Reshaping a nanobody against ejaculatory bulb-specific protein 3-like

The target is ejaculatory bulb-specific protein 3-like from Coccinellini, or possibly one domain of it: MKLLLLFVFAAAATTVYCDLKDVDKTLAKIDFEAVRASGRLLENMFNCLIDGVRCTPDAKELRKFLPEILETCCAECTEKLYGETKRMVDFLHKYKPEYGKRALDKFDPDGTLVGKCDAAFQAKGINLSGFRM

The starting binder is a nanobody (VHH): QVQLVETGGGLVQPGGSLRLSCAASGFTFSKRGMGWARQVPGKGLEWVSYINFLGNTKYQDSVKGRFTISRDNAKSTVYLQMNSLKPEDTAVYYCATRGYDRELGKVAYSWGQGTQVTVSS

Co-folded model of the target and the binder:
């Protein structure tokens, strides 16, 4: 009984979460190079992703995937999502580290998410803990 | 380890209300999505509602507008307020969670023992 329920729960749970393979369609609608090149566009993107304000429709769609990404340490992210995440994180470290810190202060004020996820991200070349150095 | 304990089930007449509670321990509750599923007699297991760690909610169509999921991170507790109950809502209700397990290196699932809700005229 309990063993069967475990397998059925696992199958049922996958139908509730957003399917991250759909995120690639949303990523294709956003010109992230243009966003990184403009202080105003970058600020608006992070206001949307962090606080849910001043969202374009495409940024609002992207924001919907964020809880799943964080809850799973991006373990189910697509290669495109990993690649864009790495490019943005590298950009923030070099040019706008305050945005990386602002995101962590909002989503992980006590550090437990980074503590759980950092090894998985570092294996993909994504450095989250460095924003709090 | 992860423990989920449901309470609040019982017998109620059609049109009535119940509030289910799920006390959670053994993980960082504030960083994990929580959900409810139900085992309906003669049918399989189905998801009922979900709330992510940011507080966004999702409902199956048959309960939308009647059920409300909520969470209290300070008490590590998730709730399901069930209003306008119907005989078809009769089921064992399970609290569940899904998240990254660092030791396994993958997503893991956990669920409680369940609480019976019976809606009968």
């Amino acid at each position: 009984m309990k063993l069967l329920l475990l397998f059925v729960f696992a199958a049922a749970a996958t139908t509730v979460y957003c399917d991250l393979k759909d995120v690639d369609k949303t990523l294709a609608k956003i010109d992230f190079e243009a966003v990184r090149a403009s202080g105003r566009l970058l600020e608006n993107m992070f206001n949307c992703l962090i606080d849910g304000v001043r969202c374009t429709p495409d940024a609002k769609e992207l924001r919907k995937f964020l809880p799943e990404i964080l809850e799973t340490c991006c373990a189910e992210c697509t290669e495109k999502l990993y690649g864009e995440t790495k490019r943005m994180v590298d950009f923030l470290h070099k040019y706008k580290p305050e945005y990386g810190k602002r995101a962590l202060d909002k989503f992980d004020p006590d550090g437990t998410l980074v503590g759980k996820c950092d090894a998985a991200f570092q294996a993909k070349g994504i450095n989250l803990s460095g924003f709090r150095m | 380890q992860v423990q989920l304990v449901e309470t609040g089930g019982g017998l109620v007449q059609p049109g009535g209300s119940l509030r289910l509670s799920c006390a959670a321990s053994g993980f960082t509750f504030s960083k994990r999505g929580m959900g409810w599923a139900r085992q309906v007699p003669g049918k399989g297991l189905e998801w009922v509602s979900y709330i992510n760690f940011l507080g966004n909610t999702k409902y199956q169509d048959s309960v939308k507008g009647r059920f409300t999921i909520s969470r209290d991170n300070a008490k590590s507790t998730v709730y399901l307020q069930m209003n306008s109950l119907k005989p078809e809502d009769t089921a064992v209700y399970y609290c569940a969670t899904r998240g990254y397990d660092r030791e396994l290196g993958k997503v893991a699932y956990s669920w409680g023992q369940g609480t019976q809700v019976t809606v009968s005229s």

The site is mostly helical. It includes a hydrophobic stretch from target L5 to Y17, a glutamate-rich segment from P67 to E76, and a mixed patch from F107 to K116. Both chains are numbered sequentially, with no antibody numbering scheme. All structures and binding effects here are computed, and none is measured. Each trial makes substitutions in the best nanobody so far, called the reference, and is compared with it.

What does F53N do? In CDR2, F53 lies against target P67, L70 and E71 and makes a backbone hydrogen bond to E71. The substitution is predicted to diminish binding sharply, so the starting design remains the reference. The variant cannot be placed reliably on the target. A small polar amide probably cannot replace the ring's broad contact with proline and leucine.

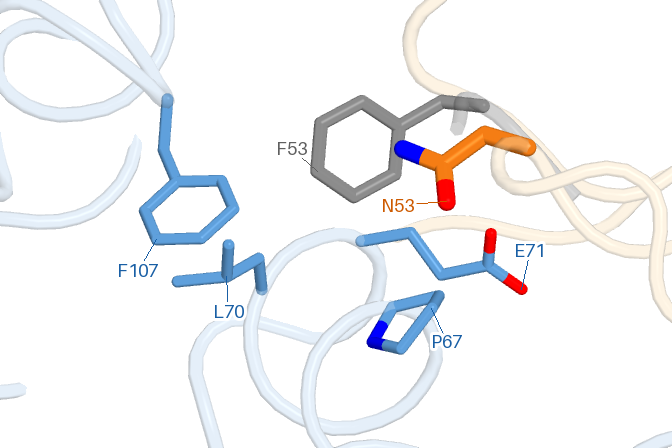
F53N is shown with the old side chain in gray, the new one in orange, and target P67, L70, E71 and F107 in blue. The close-ups each come from a single predicted structure, whose polar contacts are dashed; only those that persist from model to model count as bonds in the text.

How does K31D/R98S fare? K31 in CDR1 forms salt bridges with target D108 and D110, hydrogen-bonds to T112 and touches L113. R98 in CDR3 rests on target Y17 and pairs with E68 and E76. The combination is predicted to be harmful and is dropped. D31 keeps the contact with target L113 and pairs with K116, S98 touches target F9, and binder F53 now reaches L113. Losing arginine's salt bridges is a plausible cost, but neither substitution is tested alone.

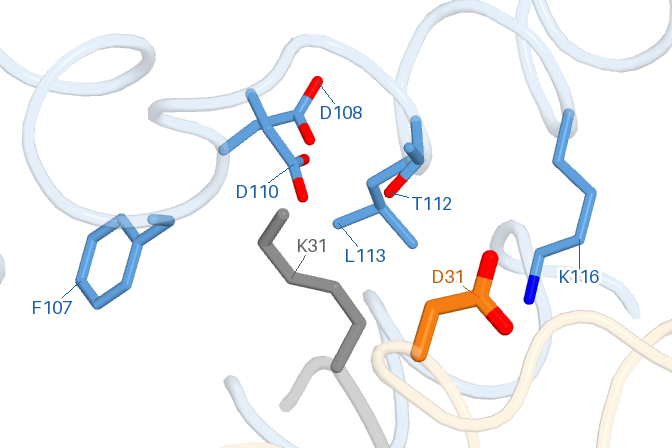
K31D is shown with target D108, D110, T112, L113 and K116.

What follows from R98L/V107Y? Both lie in CDR3, where R98 pairs with target E68 and E76 and V107 touches target T72 and E76. A large loss of binding is predicted, and the reference stands. No dependable pose emerges. Leucine cannot balance the acidic surface and tyrosine may crowd valine's space, so either could be responsible.

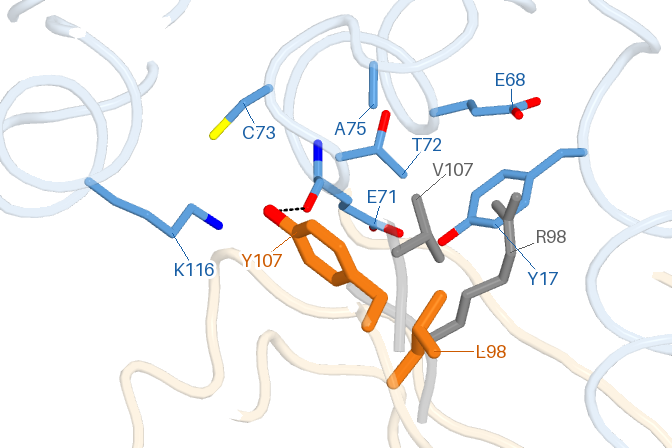
R98L/V107Y is shown with target Y17, E68, E71 and T72.

What is the effect of F53L/Y100K? F53 covers target P67 and L70. Y100 in CDR3 shares a backbone-to-backbone hydrogen bond with target E71 and lies against T72, C73, A75 and K116. The pair is predicted to be very harmful and is discarded. The new contacts cannot be modelled with confidence. Removing both rings probably costs packing, and lysine may also be repelled by target K116.

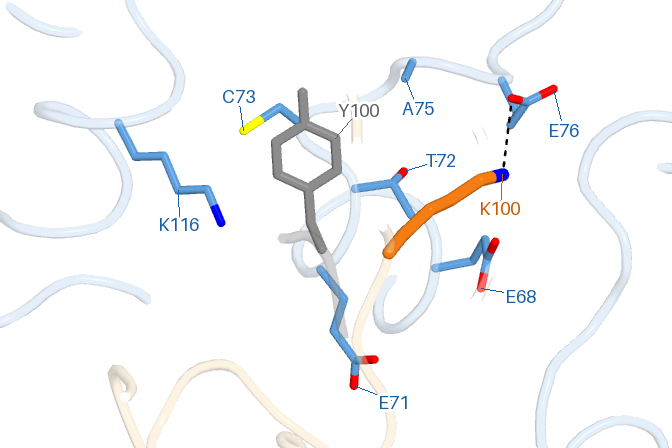
Y100K is shown with target E71, T72, C73, A75 and K116.

How does L54I/Y100I compare? L54 in CDR2 touches target P67 and F107, while Y100 sits against target T72, C73, A75 and K116. These substitutions are predicted to diminish binding greatly, leaving the reference unchanged. The pose is too uncertain to interpret. Since isoleucine is hydrophobic, side-chain shape may matter at one or both positions.

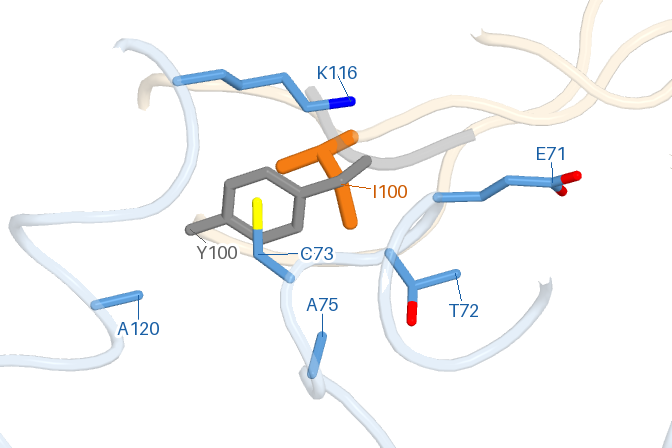
Y100I is shown with target T72, C73, A75, K116 and A120.

What happens with K31S/F53K? K31 pairs with target D108 and D110, and F53 rests on target P67, L70 and E71. The prediction is strongly harmful, and the variant is set aside without a reliable bound arrangement. Although lysine might complement target E71, it lacks a flat nonpolar face. The result resembles that of F53N, though serine may contribute too.

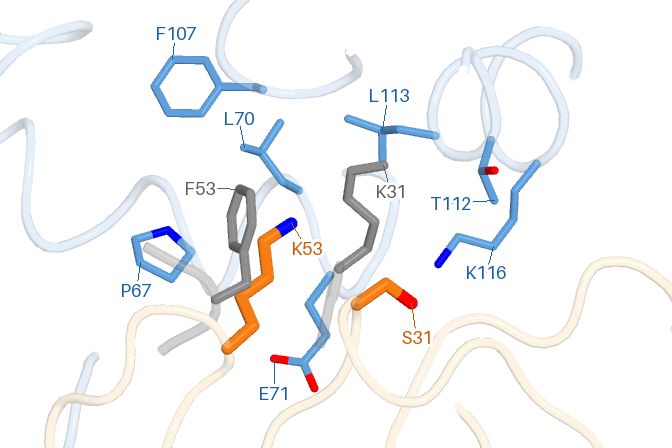
K31S/F53K is shown with target P67, L70, E71, T112 and L113.

What does Y109Q do? Y109 in CDR3 lies against target A10 and A13. The substitution is predicted to boost binding, and this design becomes the reference. Q109 still touches target A10 and adds a hydrogen bond to its backbone. A flexible amide may suit this spot better than a bulky ring because it can reach the main chain between small side chains.

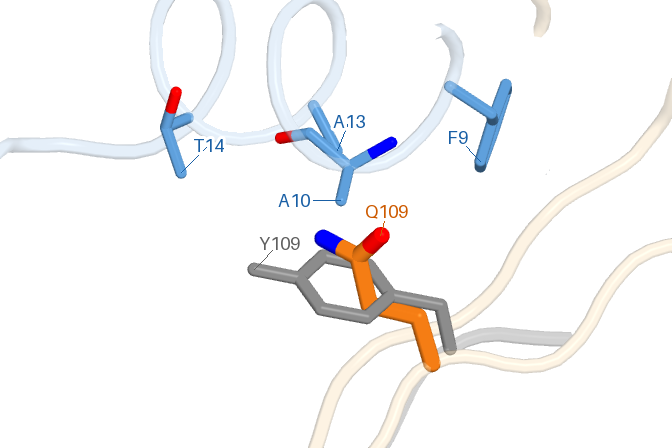
Y109Q is shown with target F9, A10, A13 and T14.

How does K31N fare on this background? K31 has salt bridges to target D108 and D110, a hydrogen bond to T112 and contact with L113. The change is predicted to be helpful and joins Y109Q in the reference. N31 gives up the salt bridges but hydrogen-bonds to target T112 and K116 while staying against L113. A neutral amide probably fits this mixed-charge patch well, bonding to a lysine that the old side chain could have repelled.

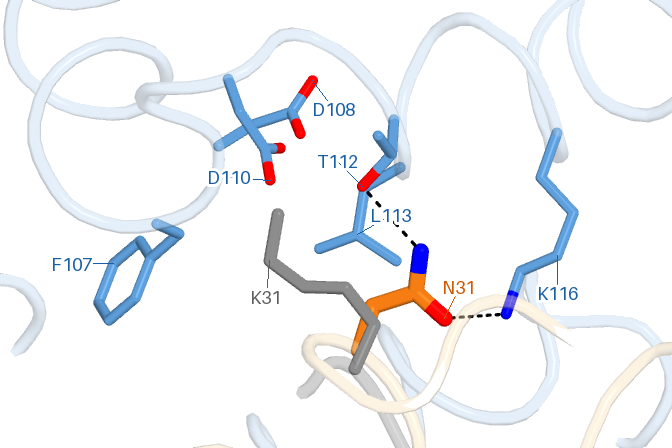
K31N is shown with target D108, D110, T112, L113 and K116.

What comes of F53L/R98Y? F53 now touches target L113 as well as P67, L70 and E71, and R98 meets target Y17, E68 and E76. Binding is predicted to diminish steeply, so neither substitution is kept. No trustworthy pose is available. Leucine offers less surface than phenylalanine and tyrosine cannot form arginine's salt bridges, and both losses may count.

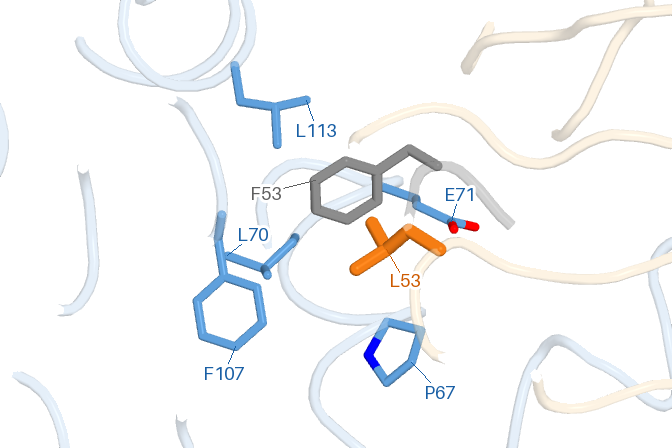
F53L is shown with target P67, L70, E71, F107 and L113.

What is the effect of R32F? R32 in CDR1 only grazes target E71 and K116. The substitution is predicted to be harmful and is not retained. F32 settles against target K116, and binder N31 gains backbone-mediated hydrogen bonds with target T112 and K116. These contacts do not explain the decline, though losing a positive charge near target E71 might.

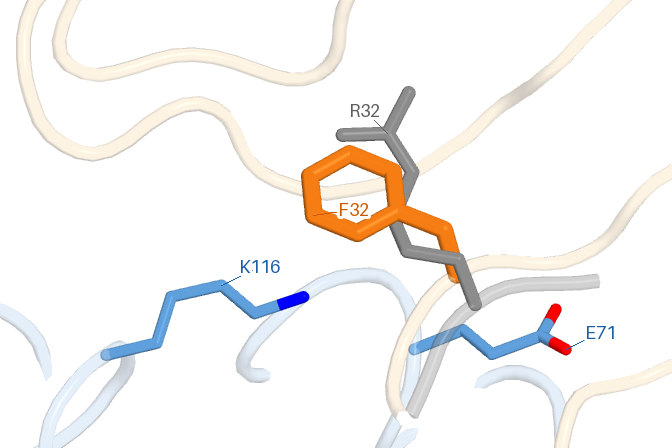
R32F is shown with target E71 and K116.

How does N31L/R102V compare? N31 hydrogen-bonds to target T112 and K116, while R102 in CDR3 bonds to the backbone of target G115 and leans on K116. Together the substitutions are predicted to diminish binding severely, and the reference holds. L31 touches target T112 and L113 and V102 touches K116, but neither makes a hydrogen bond. Binder L54 gains contact with target P67, while F53 loses target L113 and K58 loses its bond to target V16. Nonpolar contact seems a poor replacement for polar bonding here, though the cost cannot be assigned to either position.

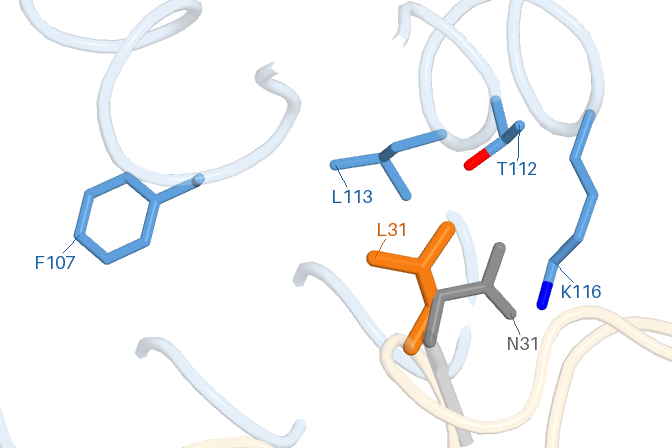
N31L is shown with target F107, T112, L113 and K116.

What happens with N56W/K58R in CDR2? N56 has no consistent partner on the target, and K58 hydrogen-bonds to the backbone of target V16. The pair is predicted to boost binding, and both substitutions enter the reference. W56 lies against target R63 and P67, while R58 trades the hydrogen bond for packing against target V16 and C18. The larger side chains probably extend the buried surface, although their separate contributions are unknown.

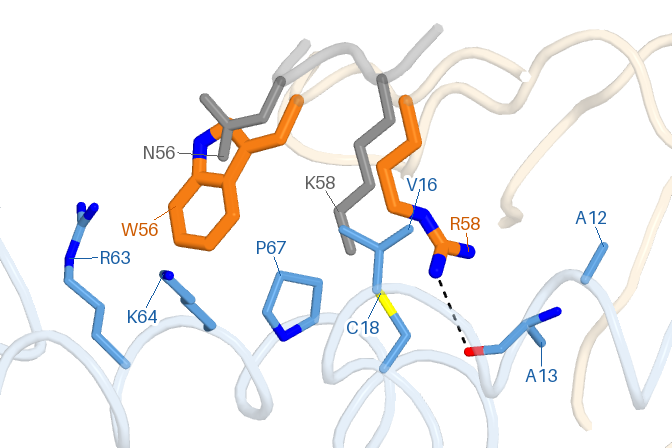
N56W/K58R is shown with target V16, C18, R63 and P67.

What does G33I do? G33 in CDR1 hydrogen-bonds to target E71 through its backbone. The substitution is predicted to be very harmful, so glycine stays. I33 preserves that bond and touches target Y17, but binder Y50 loses its hydrogen bond to E71. A branched side chain probably disturbs the close arrangement of polar groups around this glutamate.

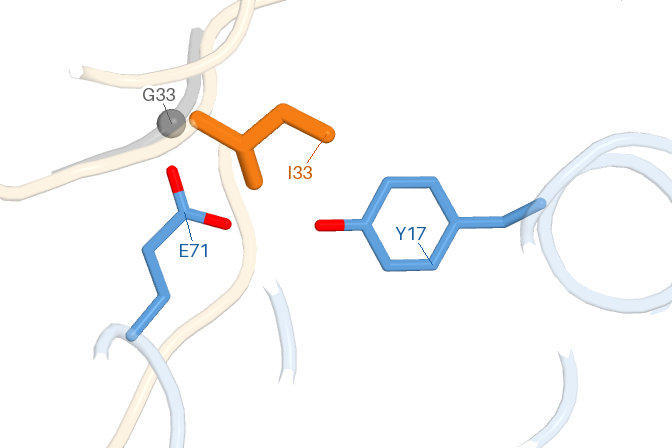
G33I is shown with target Y17 and E71.

How does A96L fare? A96, at the base of CDR3, makes no lasting contact with the target. The substitution is predicted to be harmless but offers no clear gain, and the reference keeps alanine. L96 likewise finds no regular partner, although binder R98 gains a hydrogen bond to target Y17. The position probably contributes little to the interface directly.

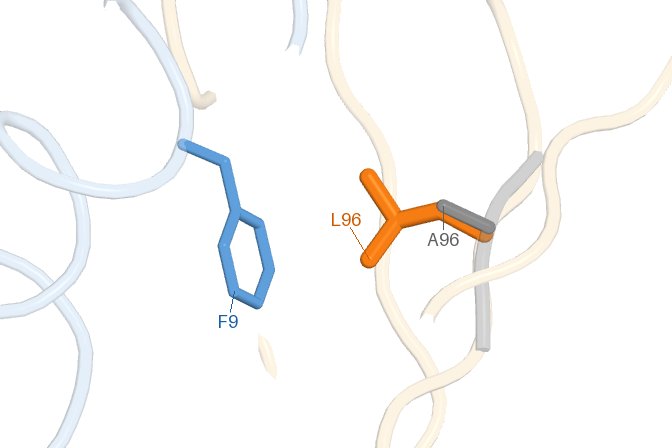
A96L is shown with target F9.

What follows from Y100D? In the reference, Y100 bonds to the backbone of target E71 and touches T72, C73, A75, K116 and A120. The change is predicted to diminish binding greatly and is discarded. D100 holds no stable contact, and the nanobody shifts. Binder N31 loses target L113 and K116, and F53 loses its backbone bond to target E71. This single substitution suggests that the tyrosine helps hold the other loops in place, which a short acid near target glutamates cannot do.

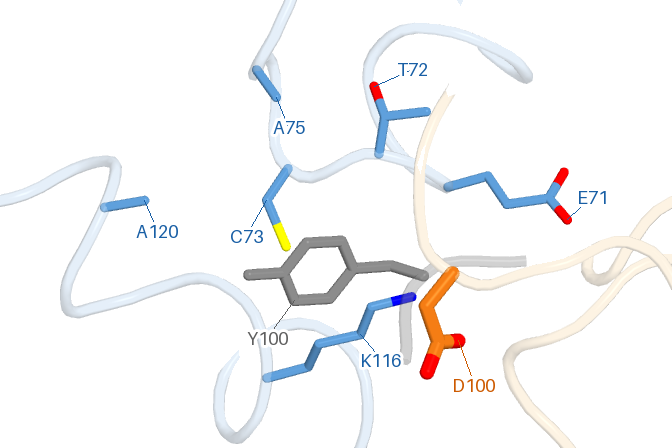
Y100D is shown with target E71, T72, C73, A75, K116 and A120.

What is the effect of N52K? N52 in CDR2 rests against target P67. Lysine is predicted to be harmful, so asparagine remains. K52 touches target P67 and E71 and forms salt bridges with E68 and E71. Binder W56 gains contact with target K64, while R58 loses target V16. The new salt bridges may not repay the cost of stripping water from a charge, especially when those glutamates already have partners.

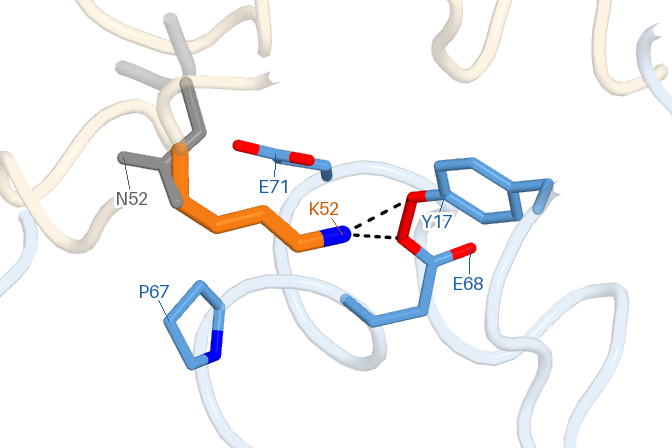
N52K is shown with target Y17, P67, E68 and E71.

What comes of G99Y/Q109R in CDR3? G99 only brushes target E71, and Q109 by now has just a light contact with target F9 and A10. The pair is predicted to diminish binding and is dropped. Y99 still hardly meets E71, while R109 reaches target Y17 and pairs with E76 in a shifted pose. Binder Y50 and W56 gain packing, but T28 loses target T112 and N31 loses its hydrogen bonds to T112 and K116. The shift appears to cost more in CDR1 than it returns elsewhere, and either substitution could cause it.

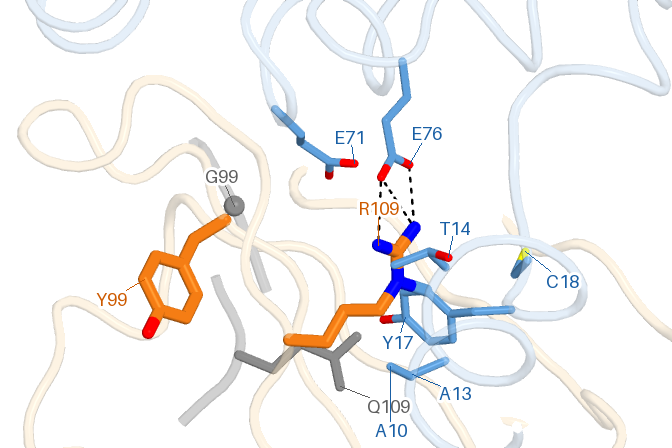
G99Y/Q109R is shown with target A10, Y17, E71 and E76.

How does W56M/T97V compare? W56 lies on target R63 and P67, while T97 in CDR3 has no regular target contact. The combination is predicted to be harmful, and the reference is unchanged. M56 only skims those target residues, V97 stays out of steady contact, and binder R32 comes close to the like charge of target K116. Loss of the broad indole surface is a likely cause, though an indirect effect of valine is possible.

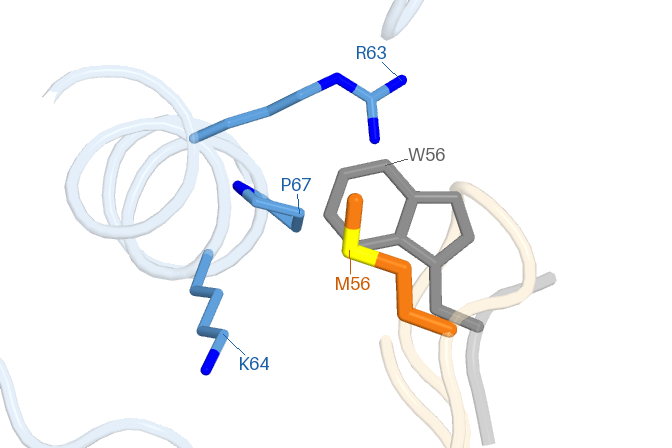
W56M is shown with target R63, K64 and P67.

The best design overall carries K31N/N56W/K58R/Y109Q, has a confidently modelled interface, and is predicted to bind far better than the start: QVQLVETGGGLVQPGGSLRLSCAASGFTFSNRGMGWARQVPGKGLEWVSYINFLGWTRYQDSVKGRFTISRDNAKSTVYLQMNSLKPEDTAVYYCATRGYDRELGKVAQSWGQGTQVTVSS

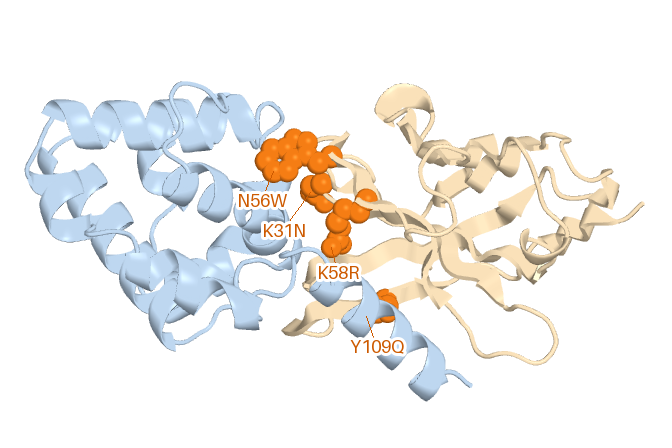
The final complex is shown with the target in pale blue, the binder in pale orange, and side chains that differ from the start as orange spheres.

The predictions favor a binder built around target E71, which receives hydrogen bonds from binder Y50 and the backbones of G33, F53 and Y100. They favor glycine at binder position 33 and aromatic rings at 53 and 100, with F53 over target P67 and L70 and Y100 against target T72, C73 and A75. Arginine at 98 appears to suit target E68 and E76, although it is only ever replaced alongside another residue.

Around this core, the predictions favor neutral amides at binder positions 31 and 109, with N31 bonding to target T112 and K116, and the large side chains of W56 and R58 taken together. They disfavor removing the central rings, adding bulk at 33, replacing R32 with phenylalanine, or making 31 and 102 both nonpolar. Extra salt bridges deserve caution, since the variants that gain them at 31, 52 or 109 also lose existing contacts and are predicted to bind less well.